# Substitutions in a minibinder against a Bacteroidota Hsp90 activator homologue

A strand tyrosine, touched by a run of side chains from the starting binder's helix, was the most distinctive residue of the target site. Nearby lay a hydrophobic helical patch edged with charged residues, and a proline–histidine loop. The target was an Activator of Hsp90 ATPase homologue 1/2-like C-terminal domain-containing protein from Bacteroidota.

Target sequence: MEKISIWQIPESDTIITTRVVNAPQDIVFKAWTHPVHLQNWWGPSGFTTIIDKYDLRPGGKWMFVIQAPDKTNYPNECTFVQIDPPAQVVWNHEGAPHEFQVEALFESLAADKTRVVFKMKFTYSEECRKLRGIITEKNEENMDKLEGELARMMR

Starting minibinder (71 residues): MKVLRFKDIDFKKLSDGRVLFYLFFEVEDNGKKREVRVKKIAPDDSQMLYQFLSYFSKTLEEIEEEIRKQQ

The two are predicted to dock like this:
């Protein structure tokens, strides 16, 4: 039951990245929800994202590997919580003894402009916040990659 | 031995660009609670971050085995 809900987490334990992108809301939603696009921009620069399973429905699994340039693999397992086309995707990043939830929101500002709000919600202690700086930097880089993919999709 | 909870992460960038980091756990061993750490090294901060994020995908049994190997 808890895995199905959208978490209410204080802002002090939430990392939020916001970007206004030059694409229609439905195109941004597609970049998030179609593996052929998601693979191209999800993950750190220079890494390869390999999607093994992508079952886009509440309770569906998203399983992927982030592969470093040296071929080291970092497996990730997520469970979708809510999908509200074209405005929202929510998933839990599964883990023991720790997990976090991601909420991606897409707000149409104009026919060709969308505000992306990307929230990472953590349940771990204040000391885990030491990574906030690194995570924020990598999330901004990932938004740059998203902008590149959106430009390709609109050509 | 059983992992009760994750407590903390700490990290240090080494002079050669690698990142040394520690994951701290509270464990119960023969009815006694104690804090233990898992030491890890990553080639850079992106790999440190993904080692940390992928750690959430480990089972408790896998974490307990890793702790045993470092004790």
């Amino acid at each position: 039951m808890e895995k199905i809900s959208i978490w209410q987490i204080p802002e002090s334990d939430t990392i939020i990245t916001t970007r206004v992108v030059n694409a229609p809301q439905d195109i941004v939603f597609k970049a998030w929800t179609h593996p052929v696009h998601l693979q191209n921009w999800w993950g750190p620069s220079g890494f390869t994202t390999i999607i093994d399973k992508y079952d886009l429905r509440p309770g569906g699994k998203w399983m992927f590997v982030i592969q470093a340039p040296d071929k080291t693999n970092y497996p990730n397992e997520c469970t979708f919580v809510q999908i509200d086309p074209p405005a929202q995707v929510v998933w839990n990043h599964e883990g023991a003894p720790h997990e976090f939830q991601v909420e991606a929101l897409f707000e149409s500002l104009a026919a060709d402009k969308t505000r992306v709000v990307f929230k990472m919600k953590f349940t771990y202690s204040e000391e885990c916040r030491k990574l906030r700086g690194i995570i924020t930097e990598k999330n901004e880089e990932n938004m740059d990659k998203l902008e590149g993919e959106l430009a390709r999709m609109m050509r | 031995m059983k992992v009760l909870r994750f407590k903390d992460i700490d990290f240090k960038k080494l002079s050669d660009g690698r990142v040394l980091f520690y994951l701290f756990f509270e464990v119960e061993d023969n009815g006694k609670k104690r804090e233990v750490r898992v030491k890890k090294i990553a080639p850079d901060d992106s790999q440190m971050l993904y080692q940390f994020l992928s750690y959430f995908s480990k089972t408790l049994e896998e974490i307990e085995e890793e702790i045993r190997k470092q004790q």

All structures and outcomes were computed from models of the interface, not measured. Each variant was made from the template, meaning the best design so far, and only improvements were carried forward. Residues belong to the binder unless assigned to the target.

1. With Phe6→Leu and Leu49→His, the template was predicted to remain the better binder. Position 6 moved from target Pro97 to target His98. His49 kept leucine's contact with target Ile135 and added target Lys138. A polar ring may have suited this hydrophobic patch poorly, although neither substitution was tested alone.

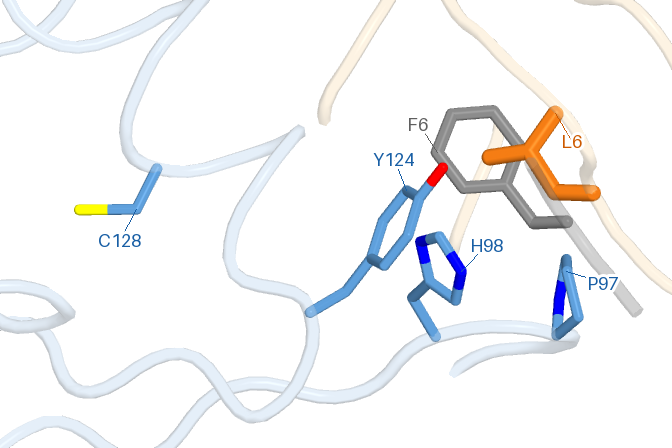
Phe6→Leu near target Pro97 and His98, with the old side chain gray, the new one orange and target residues blue. Throughout, dashed lines are the polar contacts of just the one model drawn; the text follows the consensus of the predictions, so the two can differ.

2. For Leu49→Ala with Ser54→Gly, the predicted verdict was a severely impaired binder. The original residues had rested against target Ile135 and Tyr74, respectively, but the variant could not be placed reliably. Alanine removes hydrophobic bulk and glycine tends to loosen helices, so either could have contributed.

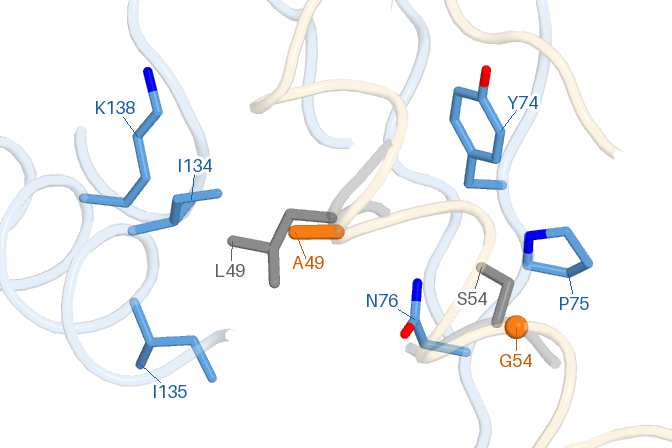
Leu49→Ala and Ser54→Gly, overlaid on the template's pose, near target Tyr74 and Ile135.

3. The modelled interface with Asp8→Asn and Tyr50→Phe was about as good as the template's. Asn8 hydrogen-bonded to target Lys130, which aspartate had only grazed. Phe50 retained packing against target Pro44, Ile66 and Tyr74, suggesting that the ring mattered more than its hydroxyl.

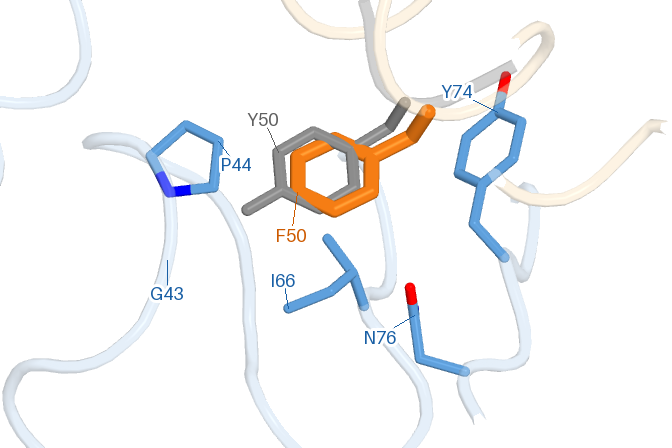
Tyr50→Phe among target Pro44, Ile66 and Tyr74.

4. Under Asp45→Glu and Leu49→His, predicted binding was far worse. Asp45 had formed a salt bridge with target Lys138, and Leu49 had touched target Ile135. No dependable binding arrangement emerged. Glutamate preserves the charge, but its extra length may have compounded the loss of leucine.

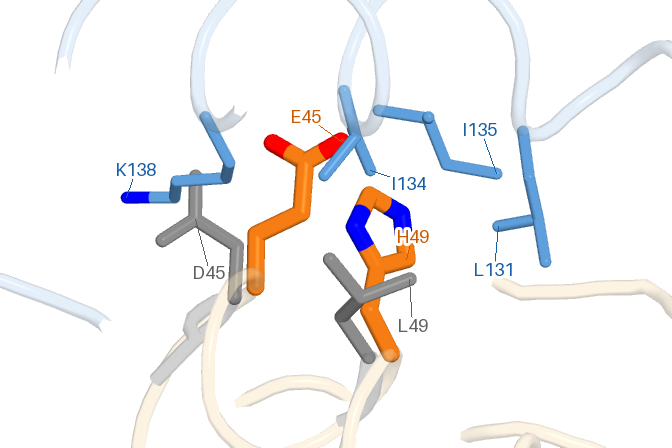
Asp45→Glu and Leu49→His, overlaid on the template's pose, near target Ile135 and Lys138.

5. Phe25→Tyr with Phe56→Tyr was predicted to be neutral for binding. Position 25, previously without a steady contact, reached target Pro97 and hydrogen-bonded to target His98. Tyr56 kept its contact with that histidine and added others, including a hydrogen bond to target Glu127. The richer contacts did not explain the unchanged outcome.

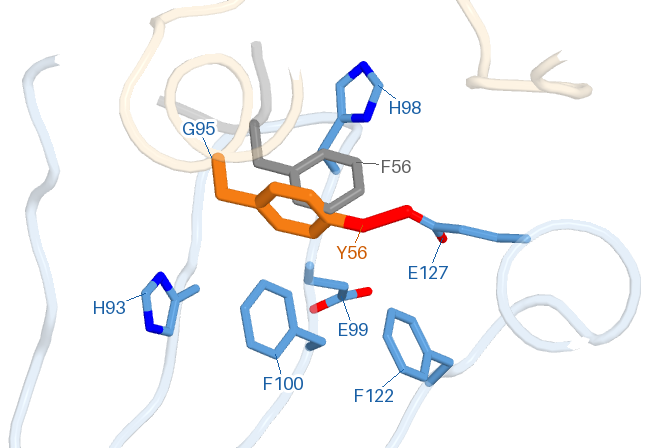
Phe56→Tyr near target His93, His98 and Glu127.

6. With Phe6→Asp and Lys7→Asn, the variant was expected to match the template. Position 6 exchanged target Pro97 for target His98, while position 7 had no consistent partner before or after. Elsewhere, Leu49 gained packing and Leu53 lost some, changes that may have offset each other.

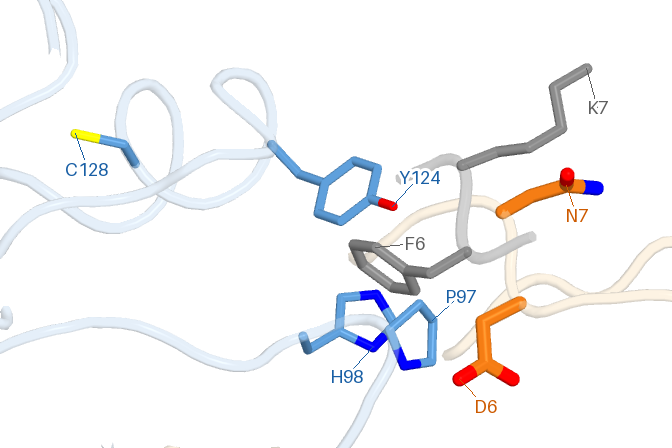
Phe6→Asp and Lys7→Asn near target Pro97, His98 and Tyr124.

7. For Gln47→Lys with Phe52→Tyr, the computed verdict was an equivalent binder. Lys47 traded glutamine's packing and hydrogen bonds for a salt bridge with target Asp70. Tyr52 stayed against target Leu131 and added a hydrogen bond to target Glu127. Such polar pairings compete with water, which may have limited their value.

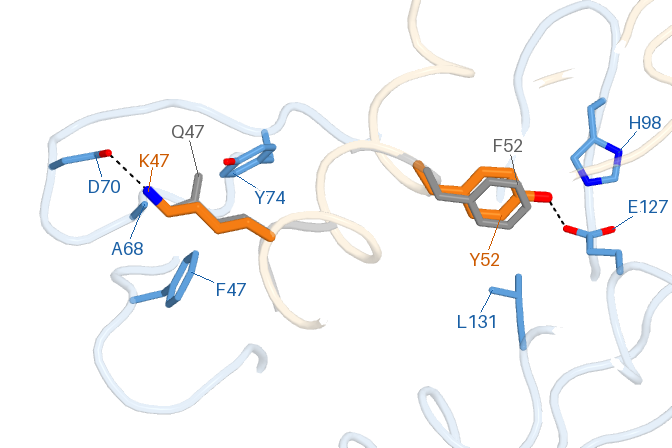
Gln47→Lys and Phe52→Tyr with target Asp70, Glu127 and Leu131.

8. The modelled interface with Gln47→Ile and Phe52→Ile was worse than the template's. Ile47 lost the hydrogen bonds to target Asp70 and Tyr74 and only skimmed the surface, while Ile52 still met target Leu131. The lost bonds, or two β-branched residues in one helix, may have been responsible.

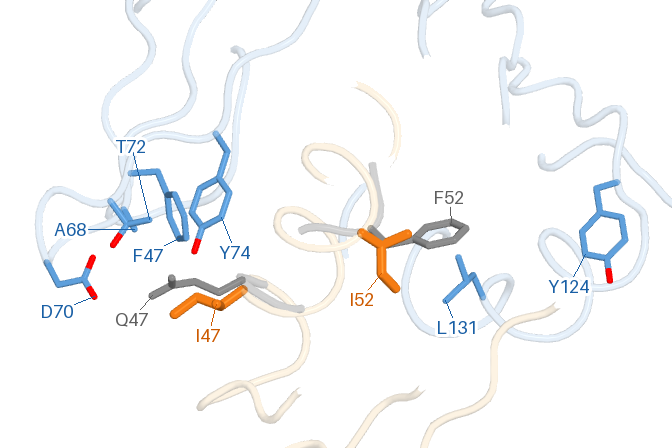
Gln47→Ile and Phe52→Ile with target Asp70, Tyr74 and Leu131.

9. Under Asp45→Gly and Phe52→Ile, predicted binding was essentially unaffected. Glycine gave up the salt bridge to target Lys138 but also removed a negative charge near target Glu137, possibly an even trade. Ile52 again touched target Leu131, and its tolerance here pointed toward Ile47 as the liability in variant 8.

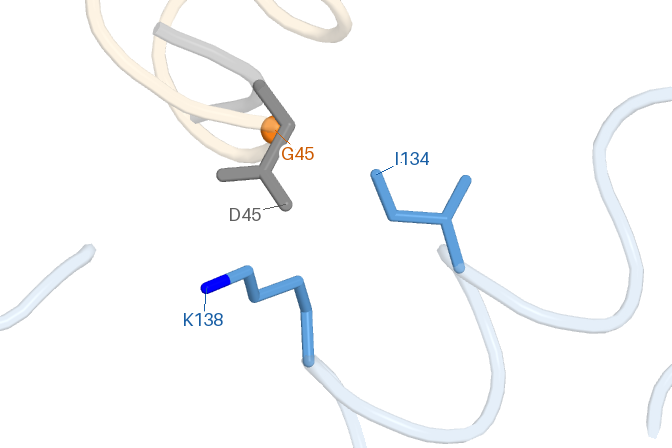
Asp45→Gly beside target Ile134 and Lys138.

10. Phe11→Tyr with Tyr55→Phe was computed to be neutral for binding. Tyr11 remained against target Leu131 and Ile134, though no longer target Lys130, and position 55 made no lasting contact in either form. Either aromatic ring appeared adequate at both positions.

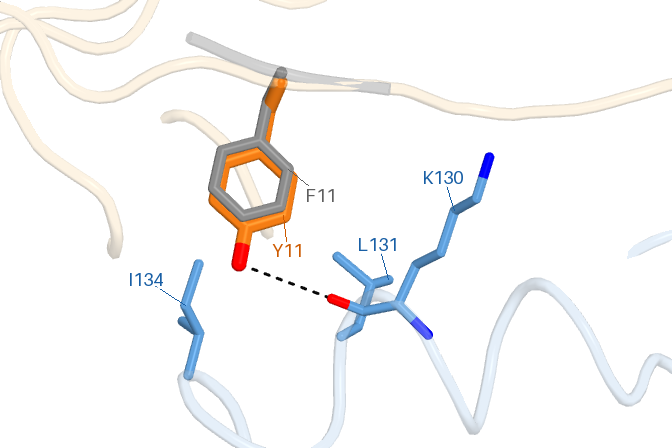
Phe11→Tyr beside target Lys130, Leu131 and Ile134.

11. With Gln47→Thr and Leu53→Gln, the variant was predicted to outperform the template, and replaced it. Position 53 left target Phe100 to hydrogen-bond with target Asn76 and lie against target His93. Leu49 spread onto target Leu131 and Ile134. These gains may have outweighed the hydrogen bonds that Thr47, like Ile47, surrendered, but the substitutions were not tested separately.

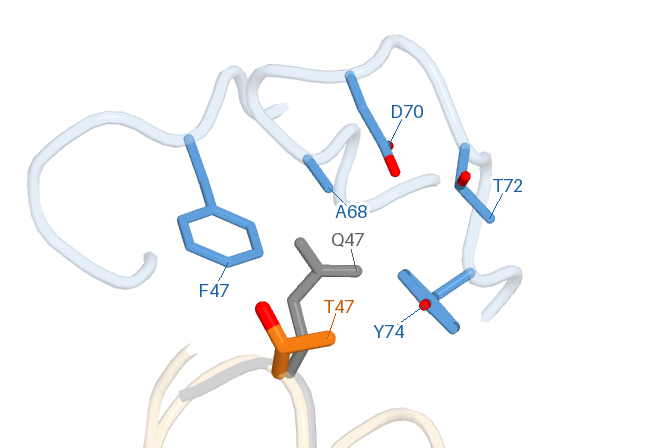
Gln47→Thr near target Phe47, Asp70 and Tyr74.

12. For Asp8→Ser with Leu20→Ala, the predicted verdict was an improved binder, and both were carried forward. Asp8 had paired with target Lys130 while lying near the like-charged target Glu126. Ser8 packed against that glutamate and Asp10 took over the salt bridge, plausibly relieving repulsion at little cost. Position 20 had no steady target contact, so any contribution was presumably indirect.

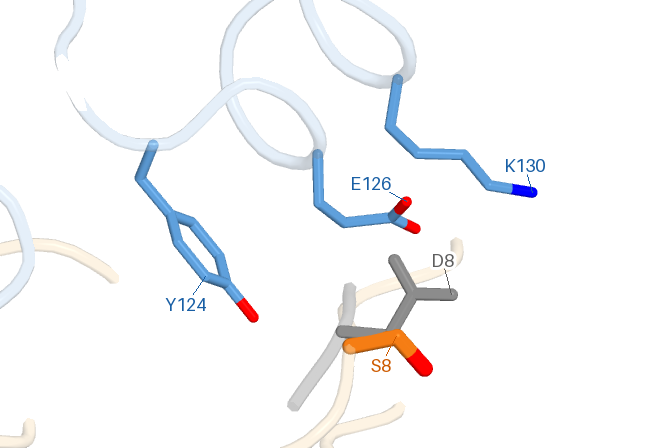
Asp8→Ser with target Tyr124, Glu126 and Lys130.

13. The modelled interface with Ser46→Ala and Phe56→Tyr was poorer than the template's. Ala46 preserved serine's packing against target Pro44 and Phe47. Tyr56 kept target His98 but lost target Pro97, a possible cause, although the same tyrosine had been tolerated in the different setting of variant 5.

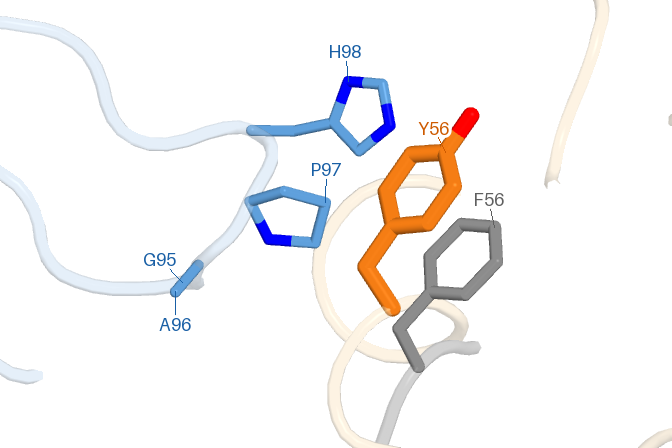
Phe56→Tyr beside target Ala96, Pro97 and His98.

14. Under Lys13→Glu and Leu49→Ser, predicted binding fell sharply, and no reliable complex was obtained. Leu49 had spanned target Leu131, Ile134 and Ile135, a patch that small, polar serine would cover poorly. Lys13 had brushed target Glu137, so reversing its charge may also have introduced repulsion.

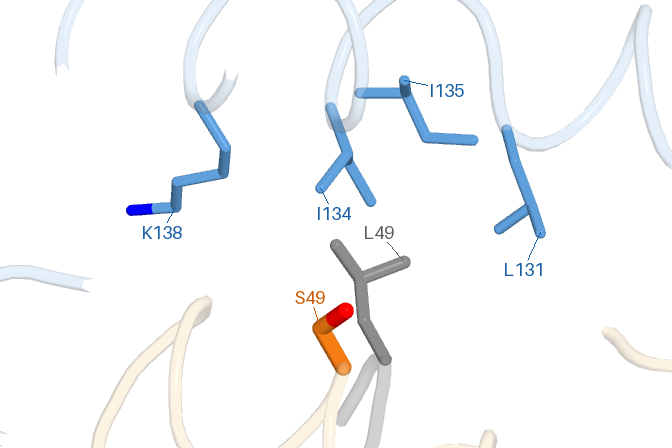
Leu49→Ser with target Leu131, Ile134 and Ile135.

15. Ser46→Ala with Ser54→Ala was predicted to favor binding, and both entered the template. Ala46 again retained its contacts with target Pro44 and Phe47. Ala54 settled against target Tyr74, which serine had scarcely reached, while Phe6 and Phe52 gained contact with target Pro97. Comparison with variant 13 did not isolate either alanine, but closer nonpolar packing and a steadier helix were plausible explanations.

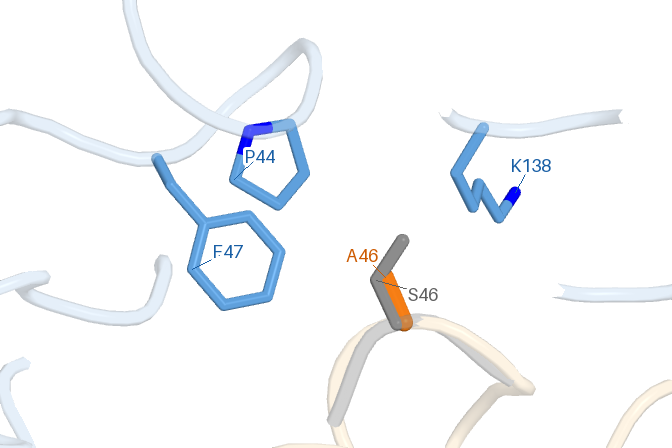
Ser46→Ala beside target Pro44, Phe47 and Lys138.

16. With Lys13→Tyr and Tyr50→Trp, the template was expected to stay the better binder. Position 13 remained peripheral. Trp50 kept tyrosine's partners and added target Asn76, but Phe6 and Phe52 lost target Pro97, and Phe56 lost target Ala96. The larger ring may have shifted the binder against this loop.

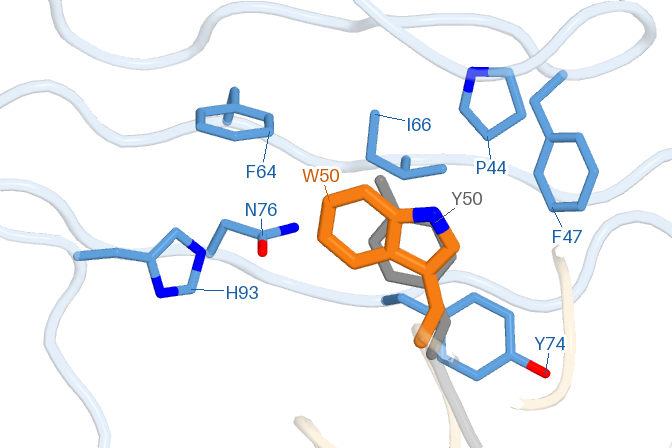
Tyr50→Trp among target Pro44, Ile66, Tyr74 and Asn76.

17. For Arg5→Ala with Ala46→Pro, the computed verdict was a greatly impaired binder, whose placement was uncertain. Arg5 had only glanced off target Tyr124, whereas Ala46 had sat against target Pro44 and Phe47. Proline's rigid ring may have disturbed that fit, though a role for Arg5 was not excluded.

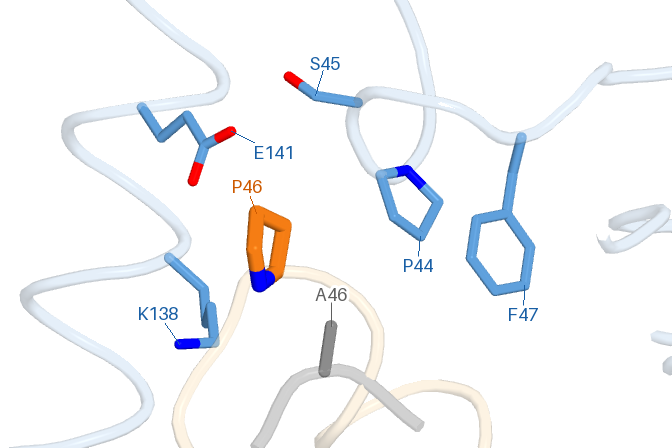
Ala46→Pro with target Pro44, Phe47 and Lys138.

18. The modelled interface with Arg5→Lys and Asp10→Asn was worse than the template's. Position 5 lost its marginal contact with target Tyr124, and Asn10 reduced the salt bridge with target Lys130 to a hydrogen bond. The lost charge pairing was a plausible cause, alongside diminished packing against target Ala96 and Pro97.

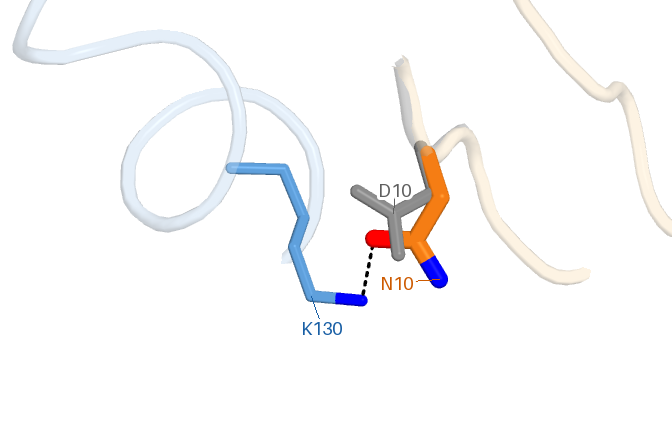
Asp10→Asn beside target Lys130.

The best design overall was variant 15, which was predicted to bind far better than the starting design and had a confidently modelled interface. It carried Asp8→Ser, Leu20→Ala, Ser46→Ala, Gln47→Thr, Leu53→Gln and Ser54→Ala.

Final sequence: MKVLRFKSIDFKKLSDGRVAFYLFFEVEDNGKKREVRVKKIAPDDATMLYQFQAYFSKTLEEIEEEIRKQQ

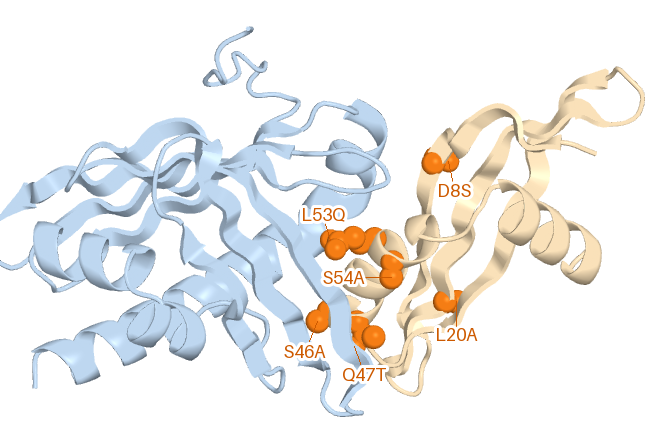
The final complex, with the target pale blue, the binder pale orange and side chains that differ from the start as orange spheres.

The predictions favored a largely hydrophobic binding face. Leu49 and an aromatic residue at position 11 covered the patch formed by target Leu131, Ile134 and Ile135. Tyrosine or phenylalanine at position 50 fitted against target Pro44, Ile66 and Tyr74, flanked by small alanines at 46 and 54. Phenylalanines at 6, 52 and 56 met target Pro97, although these positions sometimes tolerated replacement. Among polar residues, the favored combination was Gln53 facing target Asn76, Asp10 facing target Lys130, and an uncharged residue at position 8 beside target Glu126.

The predictions disfavored every variant that replaced Leu49, as well as those carrying proline at 46, isoleucine at 47, tryptophan at 50, glycine at 54 or asparagine at 10. Because substitutions came in pairs, these preferences for individual positions remained inferences.